Antibody Fv design against a phage XRE family regulator

The site on this XRE family transcriptional regulator, from unclassified Caudoviricetes, posed a mixed chemical problem. Arginines and lysines, with charged tips on long, flexible stems, lay beside exposed tryptophan and methionine, so a binder had to accommodate charge and nonpolar surface together. Every structure and binding outcome described here was computed, not measured.

Target sequence: MTKKHNIKIELEEMMWKRRIKSVNQLSKMTGLARTTITRILKGEAEQISFETLEKLCDVLQCDVADLIVRRKDEVS

Starting Fv: VH: EVQLVESGGGLVKPGGSLKLSCAASGFTSKYNWASWVRQSPEKRLEWVATIFSKAGIIYYPDSVKGRFTISRDNAKNTLYLQMSSLRSDDTAIYYCTRYDIKSPDKEYWGQGTILTVSS VL: DIVVTQSPKFMSTSAGDRVSITCKARQDVNGFLNWYQQKPGQSPKLLIYRASTRHTGVPDRFTGSGSGTDFTLTISSVQSEDVADYFCQQEYIDTLTFGAGTKLELK

Backbone model:
């Protein structure tokens, strides 16, 4: 798998913080397709619509900045 | 201050019906989970229903599926449990519980209401 | 439903002792394992959720640990106010089940 960028959607971490147990549960809560959520969780999403971001942030009760982070490689 | 107060418990004959209520005060939450949990005379805890604040997300265990219906009235901030086809093994203290998904570290419980199913 | 088996059923201990209560799930619950405390005459109270995270107001002498199917609640120095029944509970994927409980008493 080739790394294409340092931008990550911290969806798994936000689900954990909110006690959301599964893709199916988040799909029901947001109205998003399970495949959309799964692609985000696998890091396979290259694009994300504003509508998807709005639904995720609304249900997860967070800001876009909590979800979309730029992670620079850190050298110890 | 958040308070959950259950009501509507009582004595019912087998095959009967009863509706429990749980009034919440001080609980303001857009997205929250609400549940009914019962405790038998033997002190066993059993979950019996869960509802999310957004319509259409409801879960039941097989032991009560088809007999119990959870619902909520958001305007009254009240949770309900409609019970039918009651059996002696439904005898228990029924608690309501809620938490806001933004604050999963603050789960609230009521004091319980007693249902007795006896001939 | 995912059965969780809790042991021991009863525990008699001295103040200041370290005690552990175990909970074994029949299948992986992906860390969605909670611990509840119920003092005499009270409703249950959440102590630990997501295996190891303390609920608000829970003293740090209560620690949750474990993963997969095996989980432990540890009380590092039992105090008199810890006399209670303790229950584990899994909340993985649309189902919730409780352990049978552990009664903690002081000698």
């Amino acid at each position: 798998m080739t790394k294409k960028h340092n931008i990550k959607i911290e969806l798994e971490e936000m689900m954990w913080k909110r006690r959301i147990k599964s893709v199916n549960q988040l799909s029901k809560m947001t109205g998003l397709a399970r495949t959309t959520i799964t692609r985000i969780l696998k890091g396979e999403a290259e694009q994300i619509s504003f509508e998807t971001l709005e639904k995720l942030c609304d249900v997860l009760q967070c800001d876009v900045a909590d979800l979309i982070v730029r992670r620079k490689d850190e050298v110890s | 201050e958040v308070q959950l107060v259950e009501s509507g418990g009582g004595l019912v004959k087998p095959g009967g019906s009863l509706k429990l209520s749980c009034a919440a005060s001080g609980f303001t939450s857009k997205y929250n989970w609400a549940s009914w949990v019962r405790q038998s005379p033997e002190k066993r805890l059993e979950w019996v229903a869960t509802i999310f604040s957004k319509a259409g997300i409801i879960y039941y265990p097989d032991s009560v599926k088809g007999r119990f219906t959870i619902s909520r009235d958001n305007a009254k901030n009240t949770l309900y449990l409609q019970m039918s086809s009651l059996r002696s093994d439904d005898t228990a203290i029924y608690y309501c519980t809620r938490y806001d998904i933004k604050s999963p570290d603050k789960e609230y419980w009521g004091q319980g209401t007693i249902l007795t199913v006896s001939s | 439903d995912i059965v969780v088996t809790q042991s021991p059923k009863f525990m008699s201990t001295s103040a200041g002792d370290r005690v552990s209560i175990t909970c074994k799930a029949r299948q992986d619950v992906n860390g969605f394992l909670n611990w509840y405390q119920q003092k005499p005459g009270q409703s249950p109270k959440l102590l630990i959720y997501r295996a190891s995270t303390r609920h608000t107001g829970v003293p740090d002498r209560f620690t949750g640990s474990g993963s997969g199917t095996d989980f432990t609640l540890t009380i590092s120095s039992v105090q008199s106010e810890d006399v209670a029944d303790y229950f584990c509970q899994q909340e993985y994927i649309d189902t919730l089940t409780f352990g049978a409980g552990t009664k903690l008493e002081l000698k």

Binder residues are marked HC (heavy chain) or LC (light chain), and unmarked residues belong to the target. Numbering is sequential along each chain and follows no antibody scheme.

Trial 1. LC F32Q+R50S changed two residues that lay against Trp16 and Arg19. LC Phe32 in CDR-L1 also reached Lys21, and LC Arg50 in CDR-L2 hydrogen-bonded to the Trp16 backbone. Predicted binding was greatly reduced from the start. No reliable complex emerged, possibly because the smaller polar side chains covered this patch poorly.

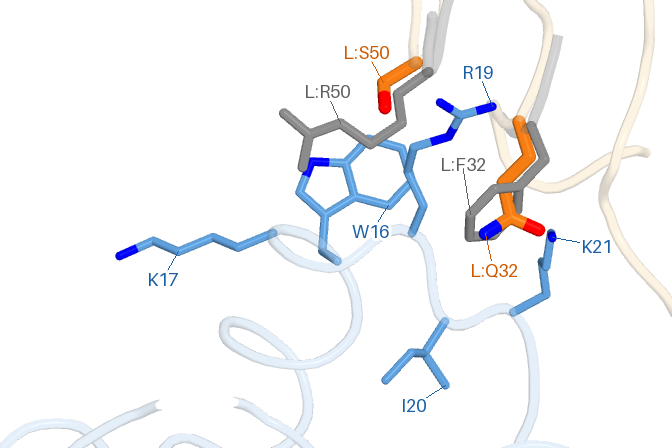
LC F32Q+R50S overlaid on the earlier pose near Trp16, Arg19 and Lys21, with old side chains gray, new ones orange and target residues blue. Here and below, any dashes link polar atoms that lie close in one sampled model; some don't hold up in repeat predictions, and the text doesn't count them.

Trial 2. HC Y99N + LC E91Y replaced a CDR-H3 tyrosine resting on Arg19 and a CDR-L3 glutamate salt-bridged to Arg19 and Lys21. The variant was predicted to bind far worse and could not be placed with confidence. Arg19 had probably lost both an aromatic neighbour and a countercharge.

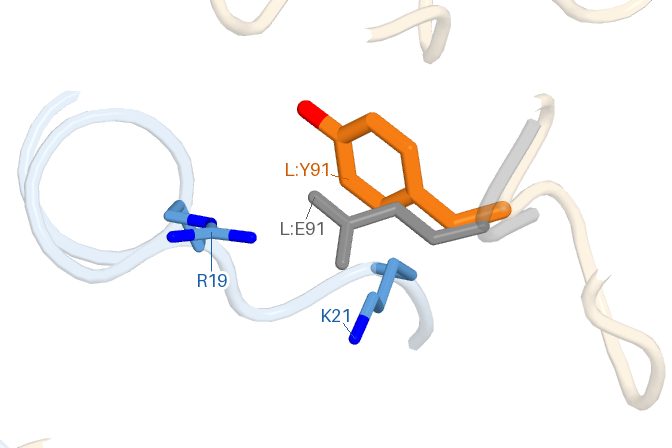
LC E91Y overlaid on the earlier pose beside Arg19 and Lys21.

Trial 3. HC W33Q + LC E91Q exchanged the CDR-H1 tryptophan covering Gln25 and Met29, and neutralised the same glutamate. The modelled interaction became much weaker, with no dependable pose. Lost nonpolar packing, lost charge pairing or both could have been responsible.

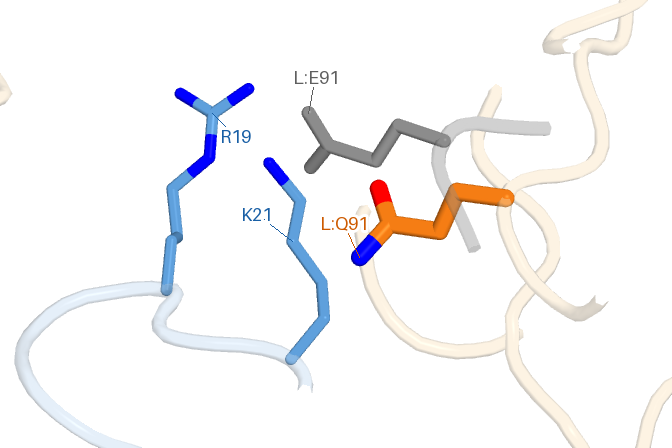
LC E91Q superimposed on the earlier pose, with Arg19 and Lys21.

Trial 4. HC Y99R + LC F32Y altered two rings touching Arg19, the second also contacting Trp16 and Lys21. Predicted binding was reduced. LC Tyr32 kept those contacts and added a hydrogen bond to the Ile20 backbone. HC Arg99 still touched Arg19 but brought positive charge close to it and Lys21, and the salt bridge from HC Glu107 to Arg19 disappeared, making repulsion the likelier cause.

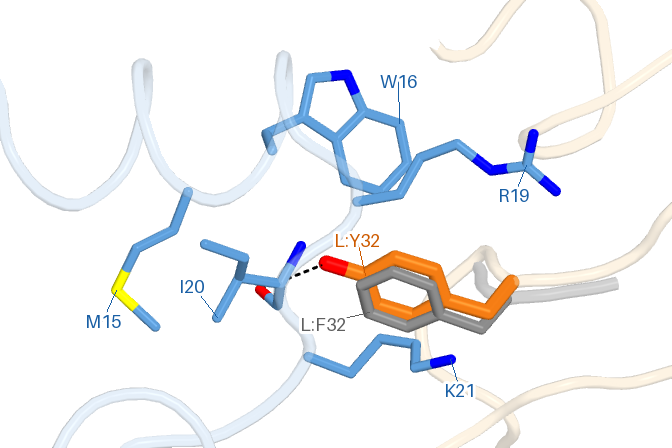
LC F32Y among Trp16, Arg19, Ile20 and Lys21.

Trial 5. HC Y99K + LC E91Q substituted lysine for the ring on Arg19 and an amide for the acid pairing with Arg19 and Lys21. This pair was predicted to bind far worse than the start, which remained the current lead. No trustworthy pose was found, plausibly because a more positive surface faced two basic residues.

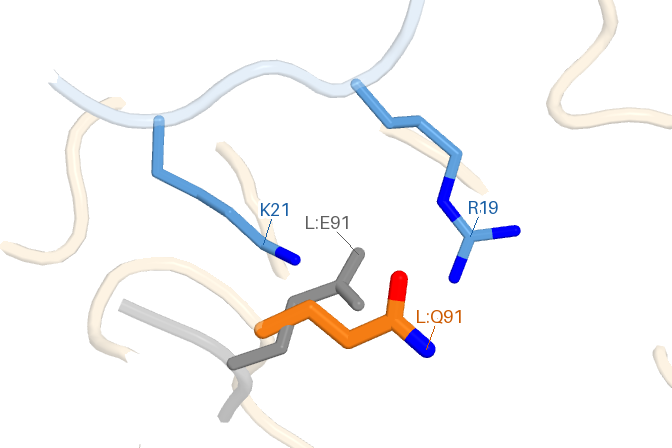
LC E91Q placed on the earlier pose next to Arg19 and Lys21.

Trial 6. HC I57L + LC D94Y changed a CDR-H2 isoleucine against Lys28 and Met29 and a CDR-L3 aspartate grazing Asn24. The modelled interaction weakened sharply. The pose shifted, yet both new residues kept the same partners, so the contacts did not explain the loss.

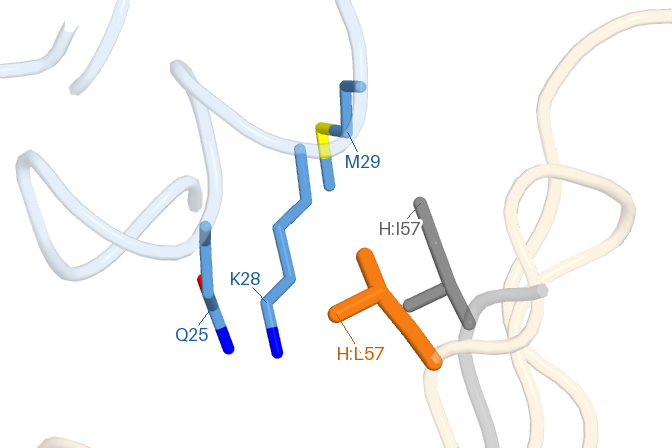
HC I57L with Gln25, Lys28 and Met29.

Trial 7. HC I57V + LC N34L shortened that isoleucine and replaced a CDR-L1 asparagine at the fringe of Arg19. Predicted binding was improved, and this became the current lead. Both positions kept their contacts. Elsewhere, HC Ile101 gained packing against Ile20 and Gln61, while Asp58 lost its salt bridge with HC Lys30 and its hydrogen bond with HC Tyr31. The Fv may have settled differently, though neither mutation could be credited alone.

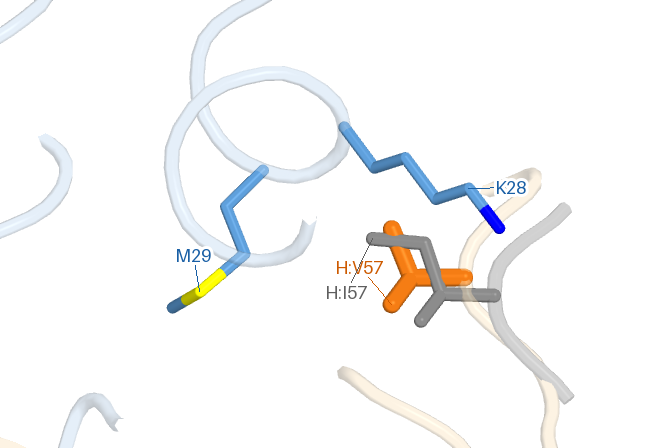
HC I57V beside Lys28 and Met29.

Trial 8. LC E91Y+D94T removed two CDR-L3 acids, the first paired with Arg19 and Lys21, the second scarcely reaching Asn24. The result was predicted to bind much worse than the current lead and had no reliable pose. Losing the salt bridges seemed the more probable cause.

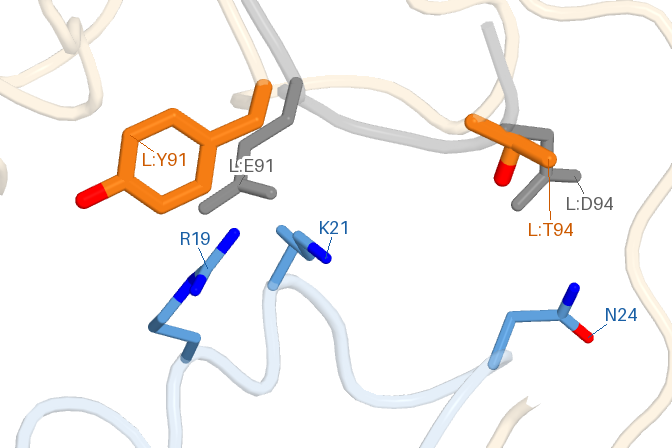
LC E91Y+D94T overlaid on the earlier pose, with Arg19, Lys21 and Asn24.

Trial 9. HC I101V+P104Y altered CDR-H3, where the isoleucine contacted Arg18, Ile20 and Gln61, and the proline held Arg19 through packing and a backbone hydrogen bond. Predicted binding fell steeply. HC Val101 retained only Arg18, HC Tyr104 merely brushed Lys17 and Arg19, and LC Phe32, LC Tyr49 and LC Arg50 all lost their packing against Arg19. The rigid proline had perhaps organised the pocket around that arginine.

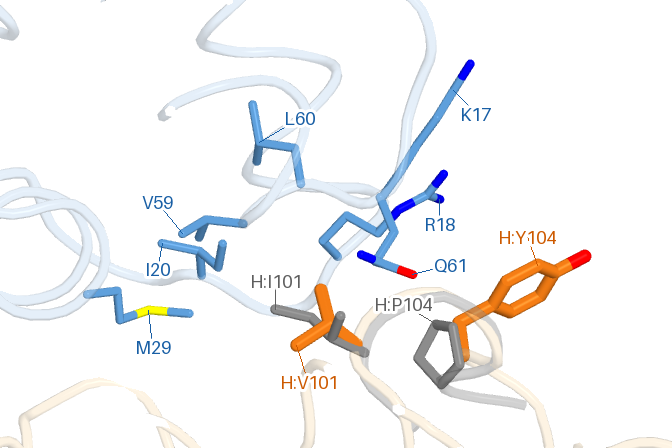
HC I101V+P104Y with Lys17, Arg18, Ile20 and Gln61.

Trial 10. LC Y92K+I93T replaced two CDR-L3 residues in marginal contact with Lys21. The modelled interaction got stronger, and both mutations were carried forward. LC Lys92 stayed peripheral, while LC Thr93 made a backbone hydrogen bond to Lys21. That bond may have helped offset the loss of the salt bridge and packing between LC Glu91 and Lys21.

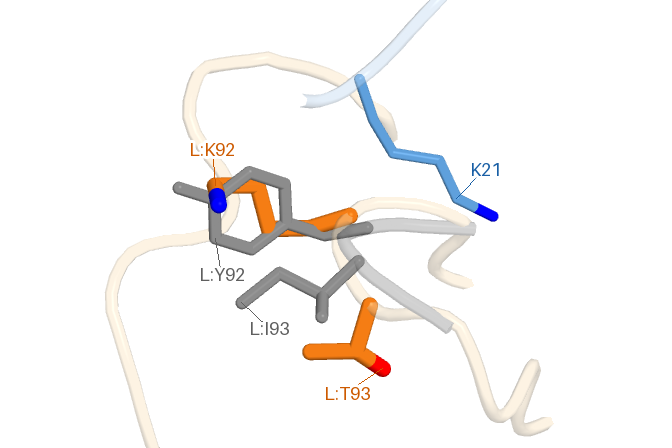
LC Y92K+I93T next to Lys21.

Trial 11. HC I101V + LC K92Y trimmed the isoleucine on Arg18, Ile20 and Gln61 and restored the tyrosine at the edge of Lys21. Predicted binding was essentially unchanged, so the current lead stayed. HC Val101 contacted Arg18, Leu60 and Gln61, and LC Tyr92 remained marginal. This tolerance suggested that HC P104Y had driven the loss in trial 9, and LC I93T the gain in trial 10.

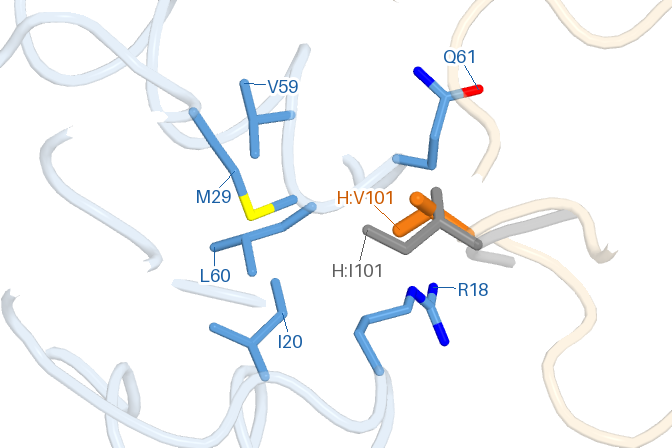
HC I101V among Arg18, Ile20, Leu60 and Gln61.

Trial 12. LC N30T+E91V changed a CDR-L1 asparagine skimming Trp16 and the glutamate still paired with Arg19. A large reduction in predicted binding followed, leaving no credible pose. Valine, like tyrosine and glutamine before it, offered Arg19 no countercharge, which was the likely common fault.

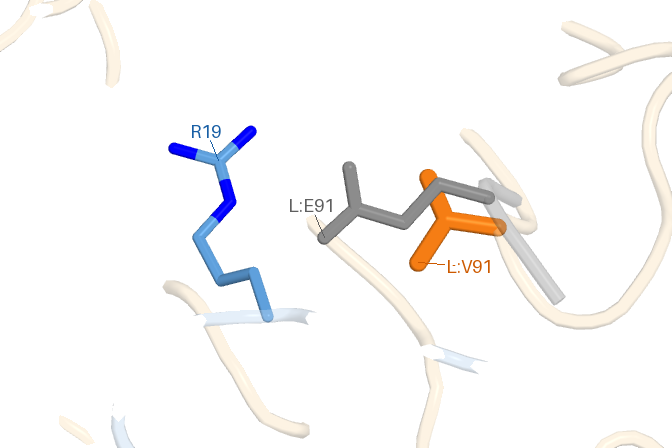
LC E91V superimposed on the earlier pose beside Arg19.

Trial 13. HC F52G+K102L removed the CDR-H2 ring on Met29 and replaced the CDR-H3 lysine lying against Gln61. The Fv was predicted to bind far worse. It adopted a different pose, with HC Gly52 faintly touching Glu12 and HC Leu102 grazing Val23, Thr38, Leu41 and Lys42. One or both original side chains probably helped locate the binder.

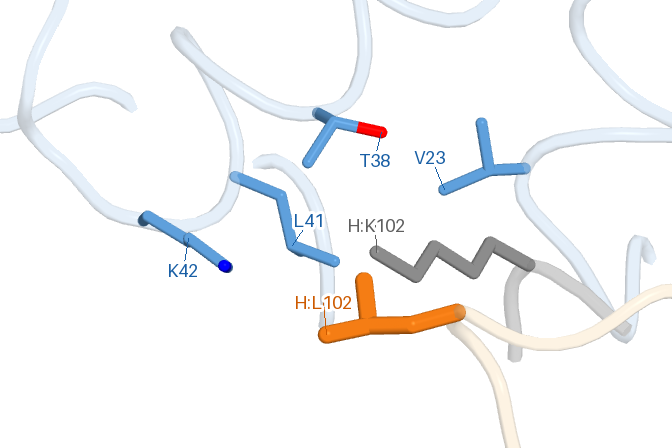
HC K102L near Val23, Thr38, Leu41 and Lys42, with the old binder overlaid on the new pose.

Trial 14. LC G31K+F32L changed a CDR-L1 glycine that hardly met Trp16 and the ring spanning Trp16, Arg19, Ile20 and Lys21. The modelled interaction got weaker. LC Lys31 reached Trp16, but LC Leu32 kept only Lys21, and LC Arg50 lost its Arg19 packing and a hydrogen bond to the Lys17 backbone. Leucine apparently could not replace a broad aromatic face.

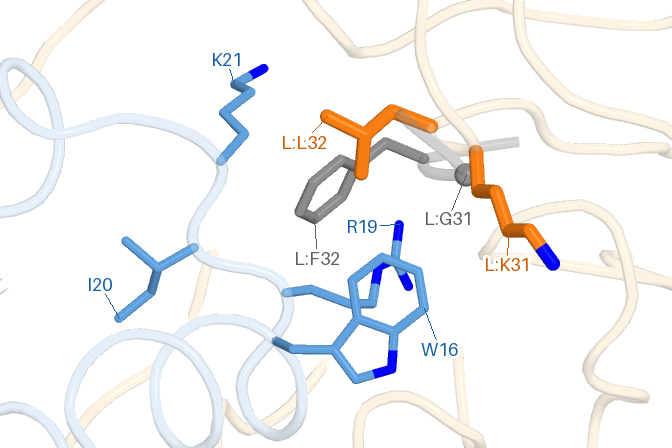
LC G31K+F32L with Trp16, Arg19, Ile20 and Lys21.

Trial 15. HC Y99D+I101L put an acid in place of the ring on Arg19 and reshaped the side chain touching Arg18, Ile20 and Gln61. Predicted binding was greatly reduced. HC Asp99 did form a salt bridge with Arg19, while HC Leu101 kept Arg18 but traded its other partners for Met29. Another acid at an already paired arginine may have been poor compensation for lost packing.

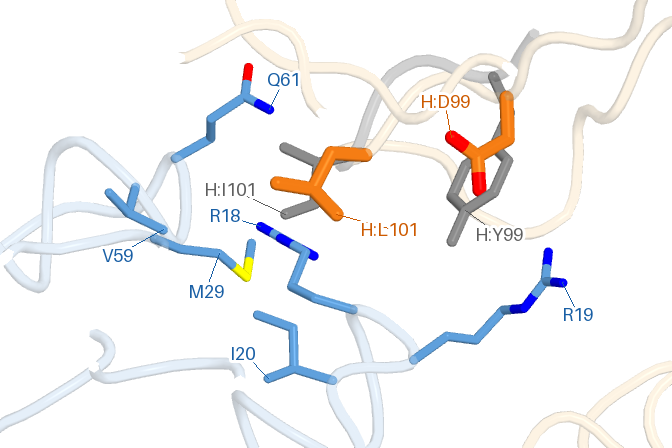
HC Y99D+I101L with Arg18, Arg19, Ile20, Met29 and Gln61.

Trial 16. HC A34M+K54P replaced a CDR-H1 alanine without consistent target contact and a CDR-H2 lysine lightly touching Met29 and Thr30. The variant was predicted to bind better and became the current lead. Neither new residue held a steady contact, but HC Ala55 now met Met29, and HC Ile101 exchanged Ile20 for Leu60. An indirect effect, such as loop stiffening or altered internal packing, was plausible.

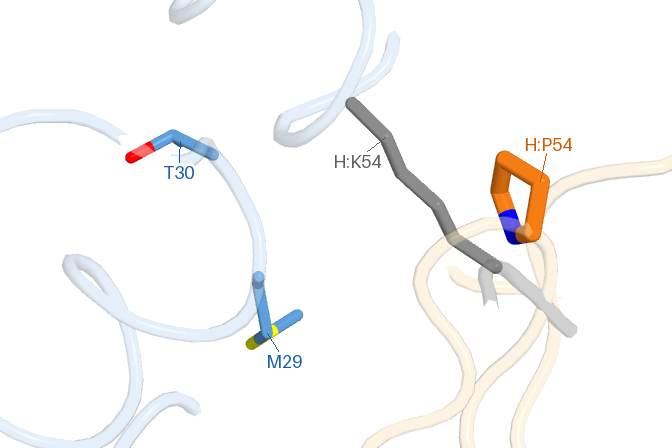
HC K54P near Met29 and Thr30.

Trial 17. HC Y31F + LC K92Y removed the hydroxyl from the CDR-H1 ring on Asp58, Val59 and Gln61 and returned tyrosine to the margin of Lys21. The modelled interaction stayed about as strong, and neither mutation was kept. Contacts were preserved, suggesting that the HC Tyr31 hydroxyl contributed little.

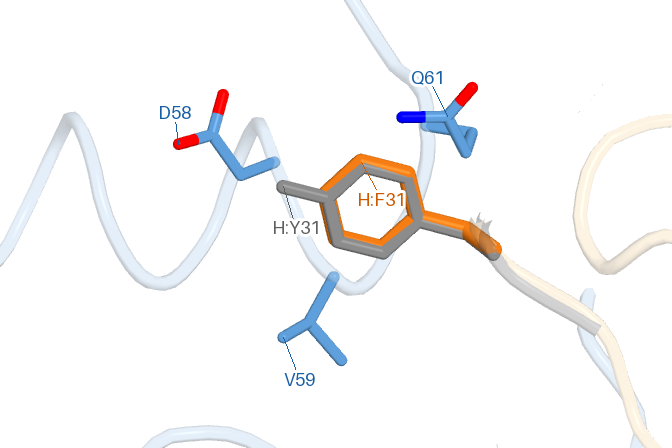
HC Y31F against Asp58, Val59 and Gln61.

The best design came from trial 16 and was predicted to bind far better than the start, with a confidently modelled interface. It carried HC A34M+K54P+I57V and LC N34L+Y92K+I93T.

Final Fv: VH: EVQLVESGGGLVKPGGSLKLSCAASGFTSKYNWMSWVRQSPEKRLEWVATIFSPAGVIYYPDSVKGRFTISRDNAKNTLYLQMSSLRSDDTAIYYCTRYDIKSPDKEYWGQGTILTVSS VL: DIVVTQSPKFMSTSAGDRVSITCKARQDVNGFLLWYQQKPGQSPKLLIYRASTRHTGVPDRFTGSGSGTDFTLTISSVQSEDVADYFCQQEKTDTLTFGAGTKLELK

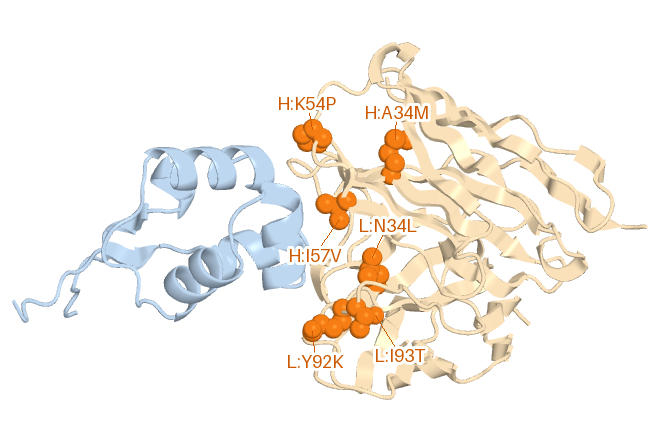
The final complex, with the target pale blue, the binder pale orange and side chains that differ from the start as orange spheres.

The predictions favored enclosing Arg19 with both acids and rings. LC Glu91 and HC Glu107 supplied the charge, while HC Tyr99, HC Pro104, LC Phe32 and LC Tyr49 supplied the packing. Alongside, LC Arg50 hydrogen-bonded to the backbone of Trp16 and Lys17, and the CDR-L3 backbone engaged Lys21. Met29 was best served by nonpolar cover from HC Trp33, HC Phe52, HC Ala55 and HC Val57. Around Gln61, the models accepted either tyrosine or phenylalanine at HC 31 and a beta-branched isoleucine or valine at HC 101.

The predictions argued against removing the LC Glu91 acid, placing positive charge at HC 99, replacing HC Pro104 with a bulky residue, or giving up the contacting aromatic rings. Because all mutations came in pairs, these preferences for single positions remained inferences.